User: What is the target?

Model: A four helix bundle protein from Pseudanabaena, possibly one domain of it. The site spans its N-terminal loop, the following helix and a helix near the C-terminus. All structures and outcomes here are computed, not measured.

User: The target is: MSRDFITKYQELRVYQLAFEAAMSLRELEYELPEREKTLLAEPMLLAARLVFIHVAAAWHKRYAYRAFITGISEAAAQAAKAQSWIEFAVTCGYFDAEKGQEIYRQYDEIITALGRMSENASAWLVRGK

The starting nanobody, numbered sequentially rather than by an antibody scheme, is: QVQLQESGGGSVQPGGSLTLSCAASGYNFRLGAMGWFRQAPGKENEGVAAIAIVTGFTTYADSVKGRFTISRDNAKDTVYLRMNSLKPEDTAIYYCASRYYDDDDADYKTYWGQGTQVTVSS

Computed backbone of the complex, before any changes:
């Protein structure tokens, strides 16, 4: 019995986690002082968003092992950048420490998930349409 | 584990409307997509509509575009399929499904509801 289903990168657990974490950070943006908008807020939010963007792009690069691995690695790098910005904002007293630490832990889970995908990268590959 | 409970099926005349509901529980349903499949007598199971739970992105089979609308209420962990302009060809058992890709398994997991009958008479 054939069972067709609509398959998209949105079904990836790690994509959903990264999207939620970016939305949580977006909700904290207003806590940053105006002086920090250009040097902290913009790069922090960009890094957070690039996590799920790189995951989506990597999904469509599954024809080539190295392209897939590079895409997943870029997503992990952006997650680490987001964590570094969150840590800075918490240390400066801009974010509520508990909220900032929770989002930091969400990015830890995302980085771990991306690592698992990379360790099993050959299983994610597809052959032509 | 994921549990799905469907409701809202029944009989209607052609041109009528029904709304199906699927209440979900369990961790993984929130990190994936939910959708509806249907199986008419003597036919293969086919996808009808799906929604990504976190983002709200939707997809539809060509046969139902413009007539059916999938939506979610994340506060109630429920997904809805509003079916308008129903045709006899829409007669089937409708199954709610939850689907996701885990990080360490490139094969997706699919969880199914029990099915609810939709009958469009005449």
């Amino acid at each position: 019995m054939s069972r067709d289903f609509i398959t998209k990168y949105q079904e990836l657990r790690v994509y959903q986690l990264a999207f939620e974490a970016a939305m949580s950070l977006r909700e904290l943006e207003y806590e940053l002082p105006e002086r920090e908008k250009t040097l902290l807020a913009e790069p922090m939010l960009l890094a957070a968003r690039l996590v799920f963007i790189h995951v989506a792009a990597a999904w469509h690069k599954r024809y080539a092992y190295r392209a897939f691995i590079t895409g997943i690695s870029e997503a992990a790098a952006q997650a680490a950048k987001a964590q570094s910005w969150i840590e800075f904002a918490v240390t400066c007293g801009y974010f509520d420490a508990e909220k900032g630490q929770e989002i930091y832990r969400q990015y830890d889970e995302i980085i771990t998930a991306l690592g698992r995908m990379s360790e099993n990268a050959s299983a994610w590959l597809v052959r032509g349409k | 584990q994921v549990q799905l409970q469907e409701s809202g099926g029944g009989s209607v005349q052609p041109g009528g409307s029904l709304t199906l509901s699927c209440a979900a529980s369990g961790y993984n349903f929130r990190l994936g997509a939910m959708g509806w499949f249907r199986q008419a007598p003597g036919k293969e199971n086919e996808g009808v509509a799906a929604i990504a739970i976190v983002t709200g992105f939707t997809t539809y089979a060509d046969s139902v575009k413009g007539r059916f609308t999938i939506s979610r209420d994340n506060a109630k962990d429920t997904v809805y399929l509003r079916m308008n302009s129903l045709k006899p060809e829409d007669t089937a058992i409708y199954y709610c499904a939850s689907r996701y890709y885990d990080d360490d398994d490139a094969d997706y997991k699919t969880y199914w509801g029990q099915g609810t009958q939709v009958t469009v008479s005449s």

Each mutant builds on the best design so far. The starting design has no reliable pose, so its CDR3 Ala106 has no known partner. Does A106I favour binding or disfavour it?

Model: Disfavours it, in the prediction. The pose remains uncertain, so no contacts explain why.

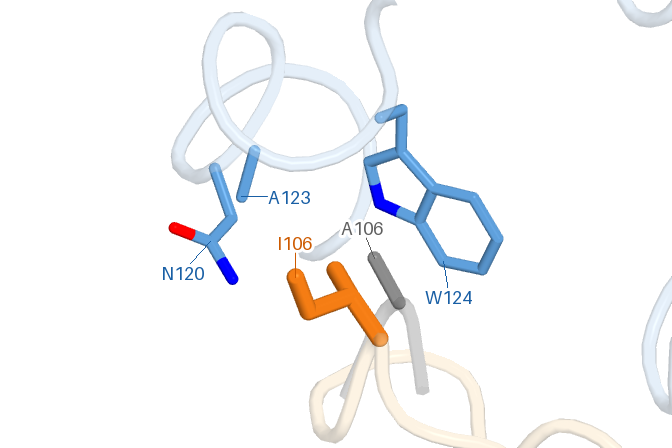
A106I near target Asn120, Ala123 and Trp124, with the old side chain gray, the new orange and the target blue. Here and below, any dashes link polar atoms that lie close in one sampled model; a bond that most other predictions lack is treated as absent in the text.

User: Should I prioritize I53P and V54A in CDR2 with D107E in CDR3? None has known contacts.

Model: No, predicted binding falls. Again no pose settles, leaving the cause unclear.

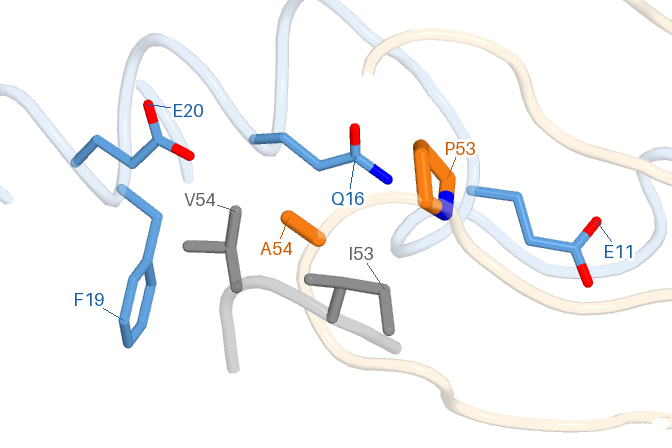
V54A and I53P near target Gln16, Phe19 and Glu20.

User: Suppose the binder acquires A52I in CDR2 and Y101Q in CDR3, also without known partners. Which way would binding move?

Model: Sharply upward, most likely, making this the best design so far. A confident pose appears: Ile52 nestles against target Ile6, Gln10, Glu11 and Gln16, while Gln101 rests on target Arg13 and hydrogen-bonds to its backbone. Added nonpolar bulk and a polar anchor plausibly cooperate, though their shares are unknown.

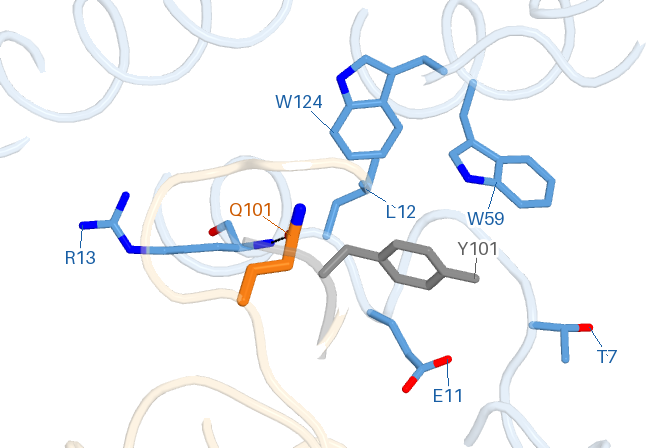
Y101Q near target Glu11, Leu12, Arg13 and Trp124.

User: CDR3 Asp103 grazes target Arg116. Can you tell me whether D103R damages the interface?

Model: No, binding likely holds. Arg103 also only brushes Arg116, perhaps too distantly for charge to matter. Asp103 stays.

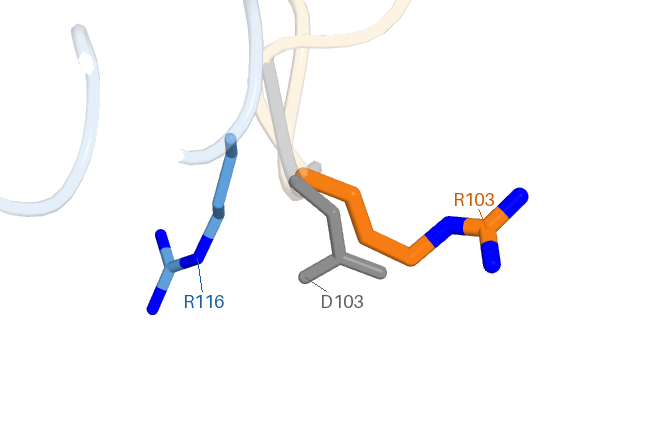
D103R near target Arg116.

User: In CDR3, Gln101 holds target Arg13, Tyr108 lies against target Glu11, and Thr110 has no steady partner. Is binding impaired by Q101Y, Y108F and T110E?

Model: Yes, severely, in the model. The pose becomes unreliable. Losing the glutamine's backbone bond is a plausible cause, but it isn't isolated.

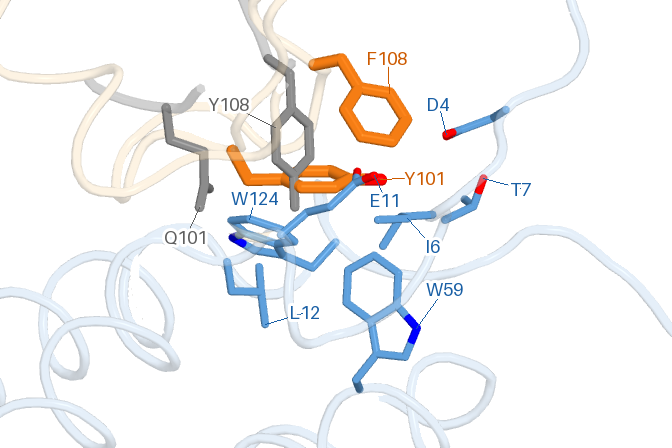
Q101Y and Y108F near target Glu11, Leu12 and Trp124.

User: Say whether Q101R alone, replacing that same partner of target Arg13, hurts or helps.

Model: It is predicted to hurt. Arg101 leaves Arg13 for target Trp124, and binder Ala33 touches target Glu11 while Tyr108 lets go. Arginine is probably too long for the backbone bond, and Arg13 may repel it.

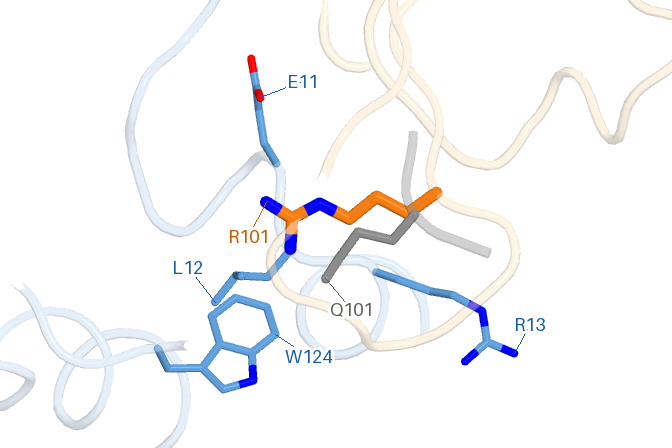
Q101R near target Leu12, Arg13 and Trp124.

User: CDR3 Ser98 makes no lasting target contact. Does S98L favour binding or disfavour it?

Model: Neither, the prediction suggests. Leucine finds no partner either, and Ser98 stays.

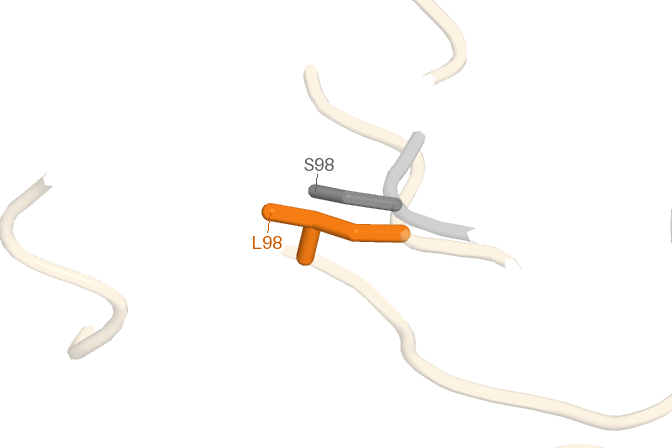
S98L, with no target residue close enough to draw.

User: CDR1 Arg30 forms a salt bridge with target Glu20, and Ile52 sits among target Ile6, Gln10, Glu11 and Gln16. Should I prioritize R30Y with I52G?

Model: No, predicted binding falls steeply and the pose is no longer dependable. Tyrosine lacks the charge and glycine presumably leaves a cavity; either could be responsible.

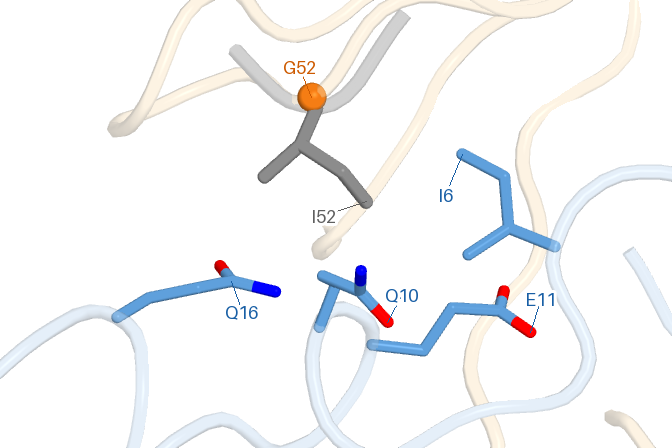
I52G overlaid on the earlier pose, near target Ile6, Gln10, Glu11 and Gln16.

User: CDR1 Leu31 touches target Leu17. In CDR3, Arg99 pairs with target Glu11, and Asp104 pairs with target Arg13 and Arg116 beside Ala113. Where would L31K, R99W and D104N move binding?

Model: Far downward, most likely, with no settled pose. The mutant removes salt-bridging charges and puts a charge beside a leucine, any of which could be costly.

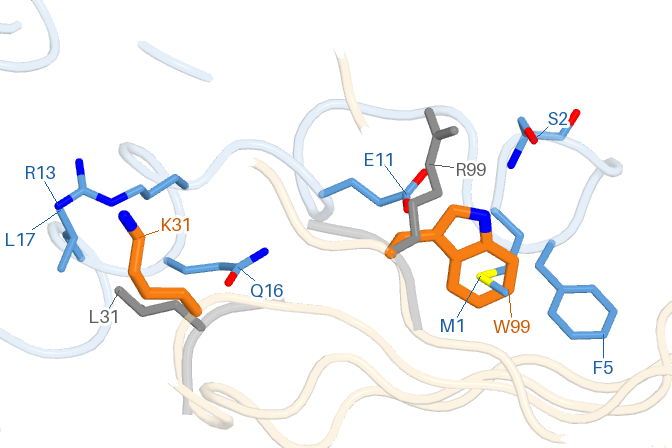
R99W and L31K overlaid on the earlier pose, near target Phe5, Glu11 and Leu17.

User: CDR1 Gly35 skims target Phe5, while Gln101 and Tyr108 meet target Arg13 and Glu11. Do G35L, Q101D and Y108D damage the interface?

Model: Yes, binding likely suffers badly, and the placement turns uncertain. Target Glu11 may repel Asp108, Asp101 may miss the backbone bond, and Leu35 may not fit.

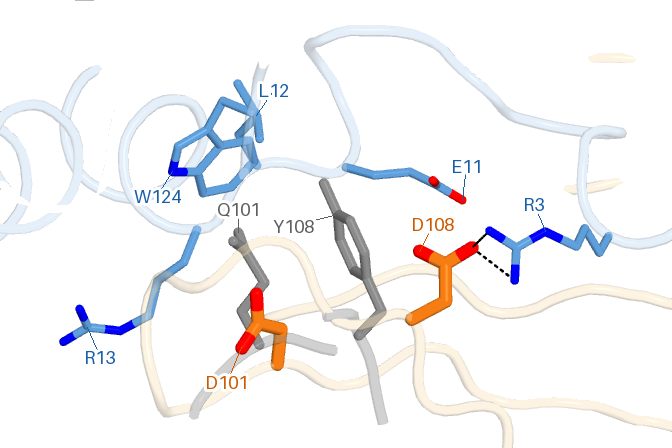
Y108D and Q101D near target Glu11, Leu12 and Arg13.

User: In CDR2, Val54 contacts target Gln16 and Glu20, and Thr59 brushes target Ile6. Arg99 pairs with target Glu11. Is binding impaired by V54I, T59S and R99N?

Model: Yes, heavily, as modelled, leaving no trustworthy pose. The first two are conservative, so suspicion falls on the lost Arg99 salt bridge.

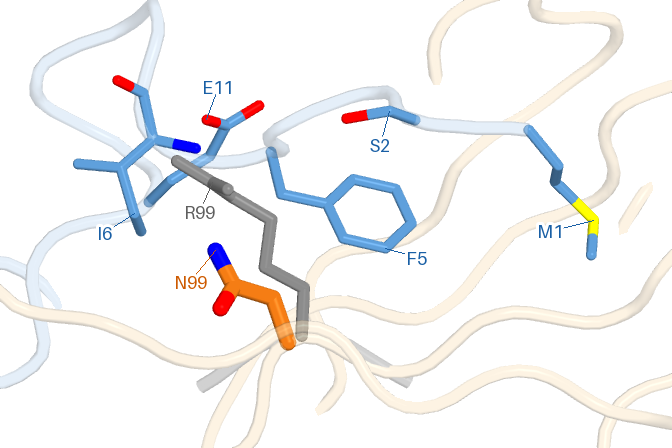
R99N near target Phe5, Ile6 and Glu11.

User: Tyr108 lies against target Glu11. Say whether Y108F alone hurts or helps.

Model: It is predicted to help, and becomes the best design so far. Phe108 keeps that contact, while Arg99 sits less snugly against Glu11 but retains its salt bridge. The contacts don't explain the gain; perhaps the hydroxyl was costly to bury. The earlier loss involving Y108F therefore probably came from Q101Y or T110E.

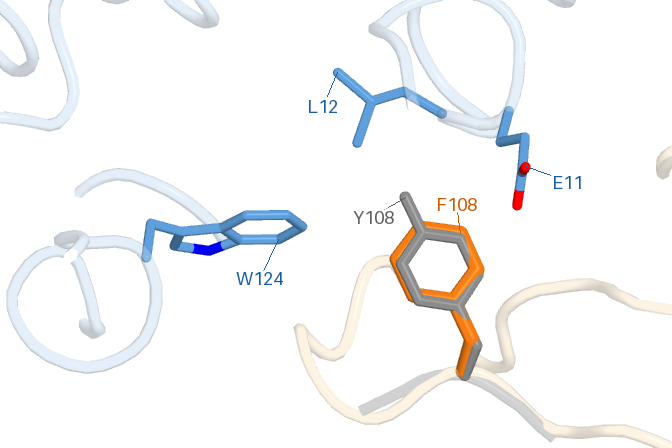
Y108F near target Glu11, Leu12 and Trp124.

User: Arg30 pairs with target Glu20, Gly35 skims target Phe5, and CDR2 Phe57 covers target Ile6 and Gln10. Do R30N, G35H and F57Y favour binding or disfavour it?

Model: They disfavour it, in the prediction. His35 hydrogen-bonds to target Glu11, and neighbouring binder residues gain contacts, but Asn30 has no steady partner and Tyr57 keeps only Gln10. Those losses seem to outweigh the gains.

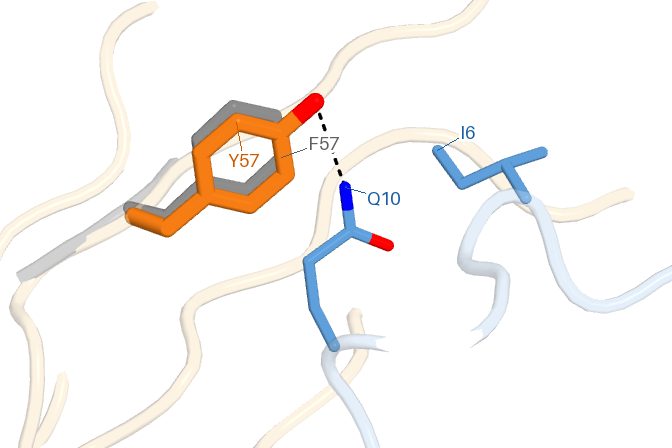
F57Y near target Ile6 and Gln10.

User: CDR1 Ala33 rests on target Phe5, and Phe108 on target Glu11. Should I prioritize A33L with F108L?

Model: No, predicted binding falls sharply. Leu108 still reaches Glu11, but Leu33 leaves Phe5 and just grazes Glu11. Binder Gly32 loses its backbone bond to target Gln16, and Ile52 loses Glu11 and Gln16. Bulk at 33 may push these loops away.

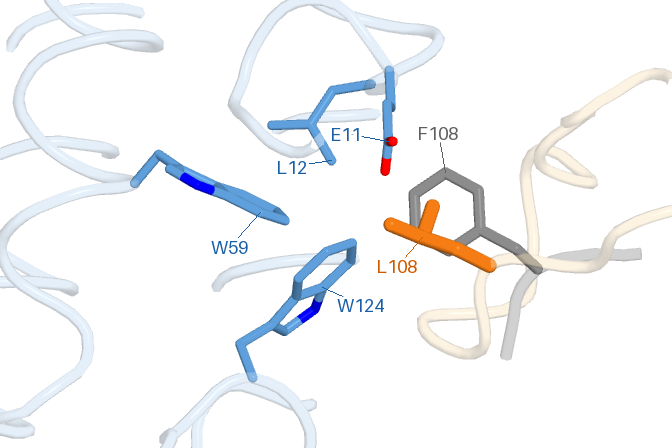
F108L near target Glu11, Leu12 and Trp124.

User: Ala33 touches target Phe5, Gln101 holds target Leu12 and Arg13, and Asp104 bridges target Arg13 and Arg116. Where would A33F, Q101H and D104E move binding?

Model: Far downward, most likely. Phe33 spreads over target Phe5, Ile6 and Glu11, and His101 keeps the backbone bond. Glu104 pairs only with Arg116, leaving Arg13 to binder Asp103. Binder Ile52 loses target Ile6 and Phe57 loses target Gln10, so crowding may outweigh the new contacts.

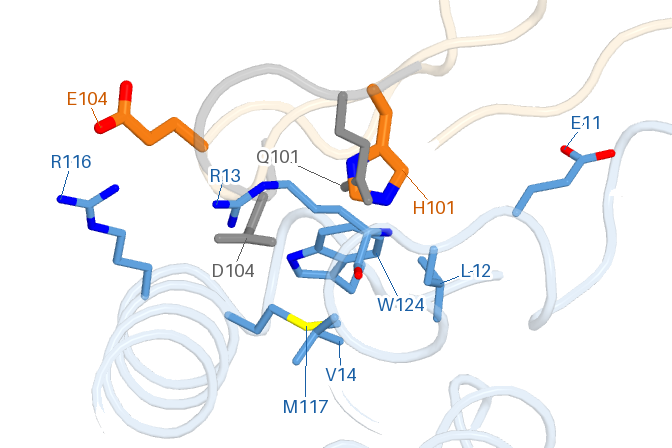
Q101H and D104E near target Leu12, Arg13, Arg116 and Trp124.

User: Leu31 touches target Leu17. In CDR3, Asp105 brushes target Trp124 and Ala106 rests on target Ala123 and Trp124. Do L31I, D105S and A106P damage the interface?

Model: No, they likely benefit binding, and this becomes the best design so far. Ile31 reaches target Arg13 as well as Leu17, Ser105 skims target Asn120 and Trp124, and Pro106 keeps alanine's contacts. A closer fit at 31 or a proline-stiffened loop could explain it, but neither is isolated.

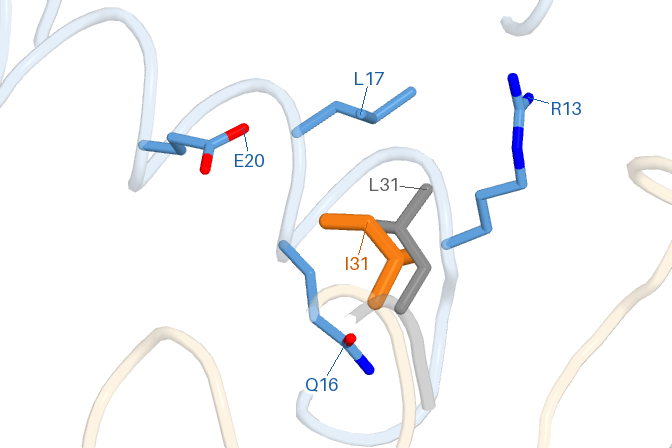
L31I near target Arg13, Gln16, Leu17 and Glu20.

User: Ile31 touches target Arg13 and Leu17, Val54 target Gln16 and Glu20, and Phe108 target Glu11. Is binding impaired by I31L, V54L and F108G?

Model: Yes, greatly, as modelled. Leu54 keeps its partners, but Leu31 only grazes Gln16 and Leu17, and Gly108 has no steady contact. Binder Arg30, Ile52 and Gln101 also lose some packing. Removing the ring and loosening position 31 probably both contribute.

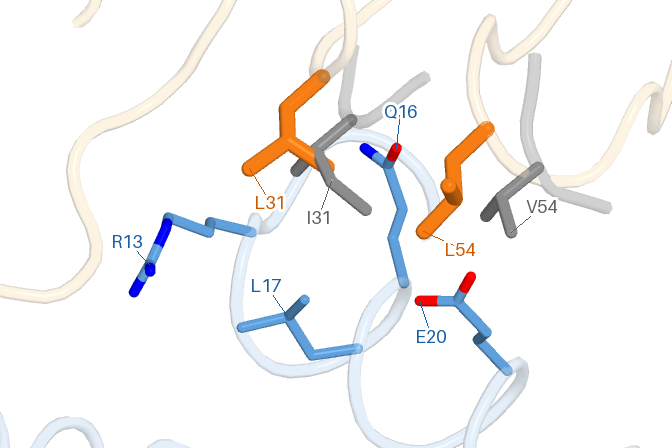
I31L and V54L near target Arg13, Gln16, Leu17 and Glu20.

User: CDR1 Gly32 makes a backbone bond to target Gln16, Arg99 bridges target Asp4 and Glu11 beside Phe5, and Phe108 touches Glu11. Say whether G32Y, R99K and F108I hurt or help.

Model: They are predicted to hurt badly. Tyr32 loses the bond, Lys99 keeps Glu11 and Phe5 but misses Asp4, and Ile108 still touches Glu11. Binder Val54 gains contacts while Arg30, Ile52 and Phe57 each lose some. Tyrosine may displace the loop, and lysine probably cannot span both acids.

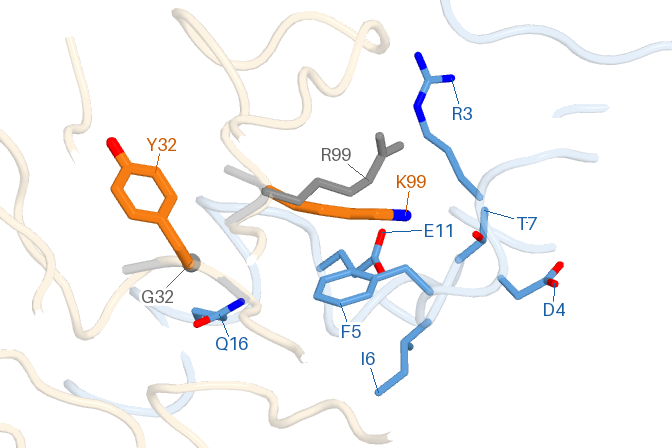
R99K and G32Y near target Asp4, Phe5, Glu11 and Gln16.

User: Which design is best overall, and what does this target want?

Model: The best carries L31I, A52I, Y101Q, D105S, A106P and Y108F, and is predicted to bind far better than the start: QVQLQESGGGSVQPGGSLTLSCAASGYNFRIGAMGWFRQAPGKENEGVAAIIIVTGFTTYADSVKGRFTISRDNAKDTVYLRMNSLKPEDTAIYYCASRYQDDDSPDFKTYWGQGTQVTVSS

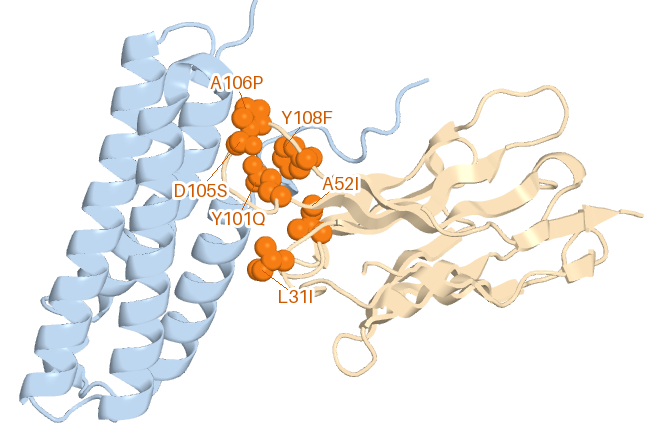
The final complex, target pale blue and binder pale orange, with changed side chains as orange spheres.

The predictions favour binder Ile52 and Phe57 against target Ile6 and Gln10, Ile31 against target Leu17, and a phenyl ring at 108 beside target Glu11. They favour glutamine at 101, bonding to the target's Arg13 backbone, and matched charges: binder Arg30 with target Glu20, Arg99 with Asp4 and Glu11, and Asp104 with Arg13 and Arg116. Binder Pro106 suits target Ala123 and Trp124, while positions 98 and 103 look tolerant.

They argue against arginine at 101 and, less certainly because these substitutions come in groups, against enlarging binder Gly32, Ala33 or Gly35, removing the side chain at 52 or the ring at 108, and disturbing the salt bridges.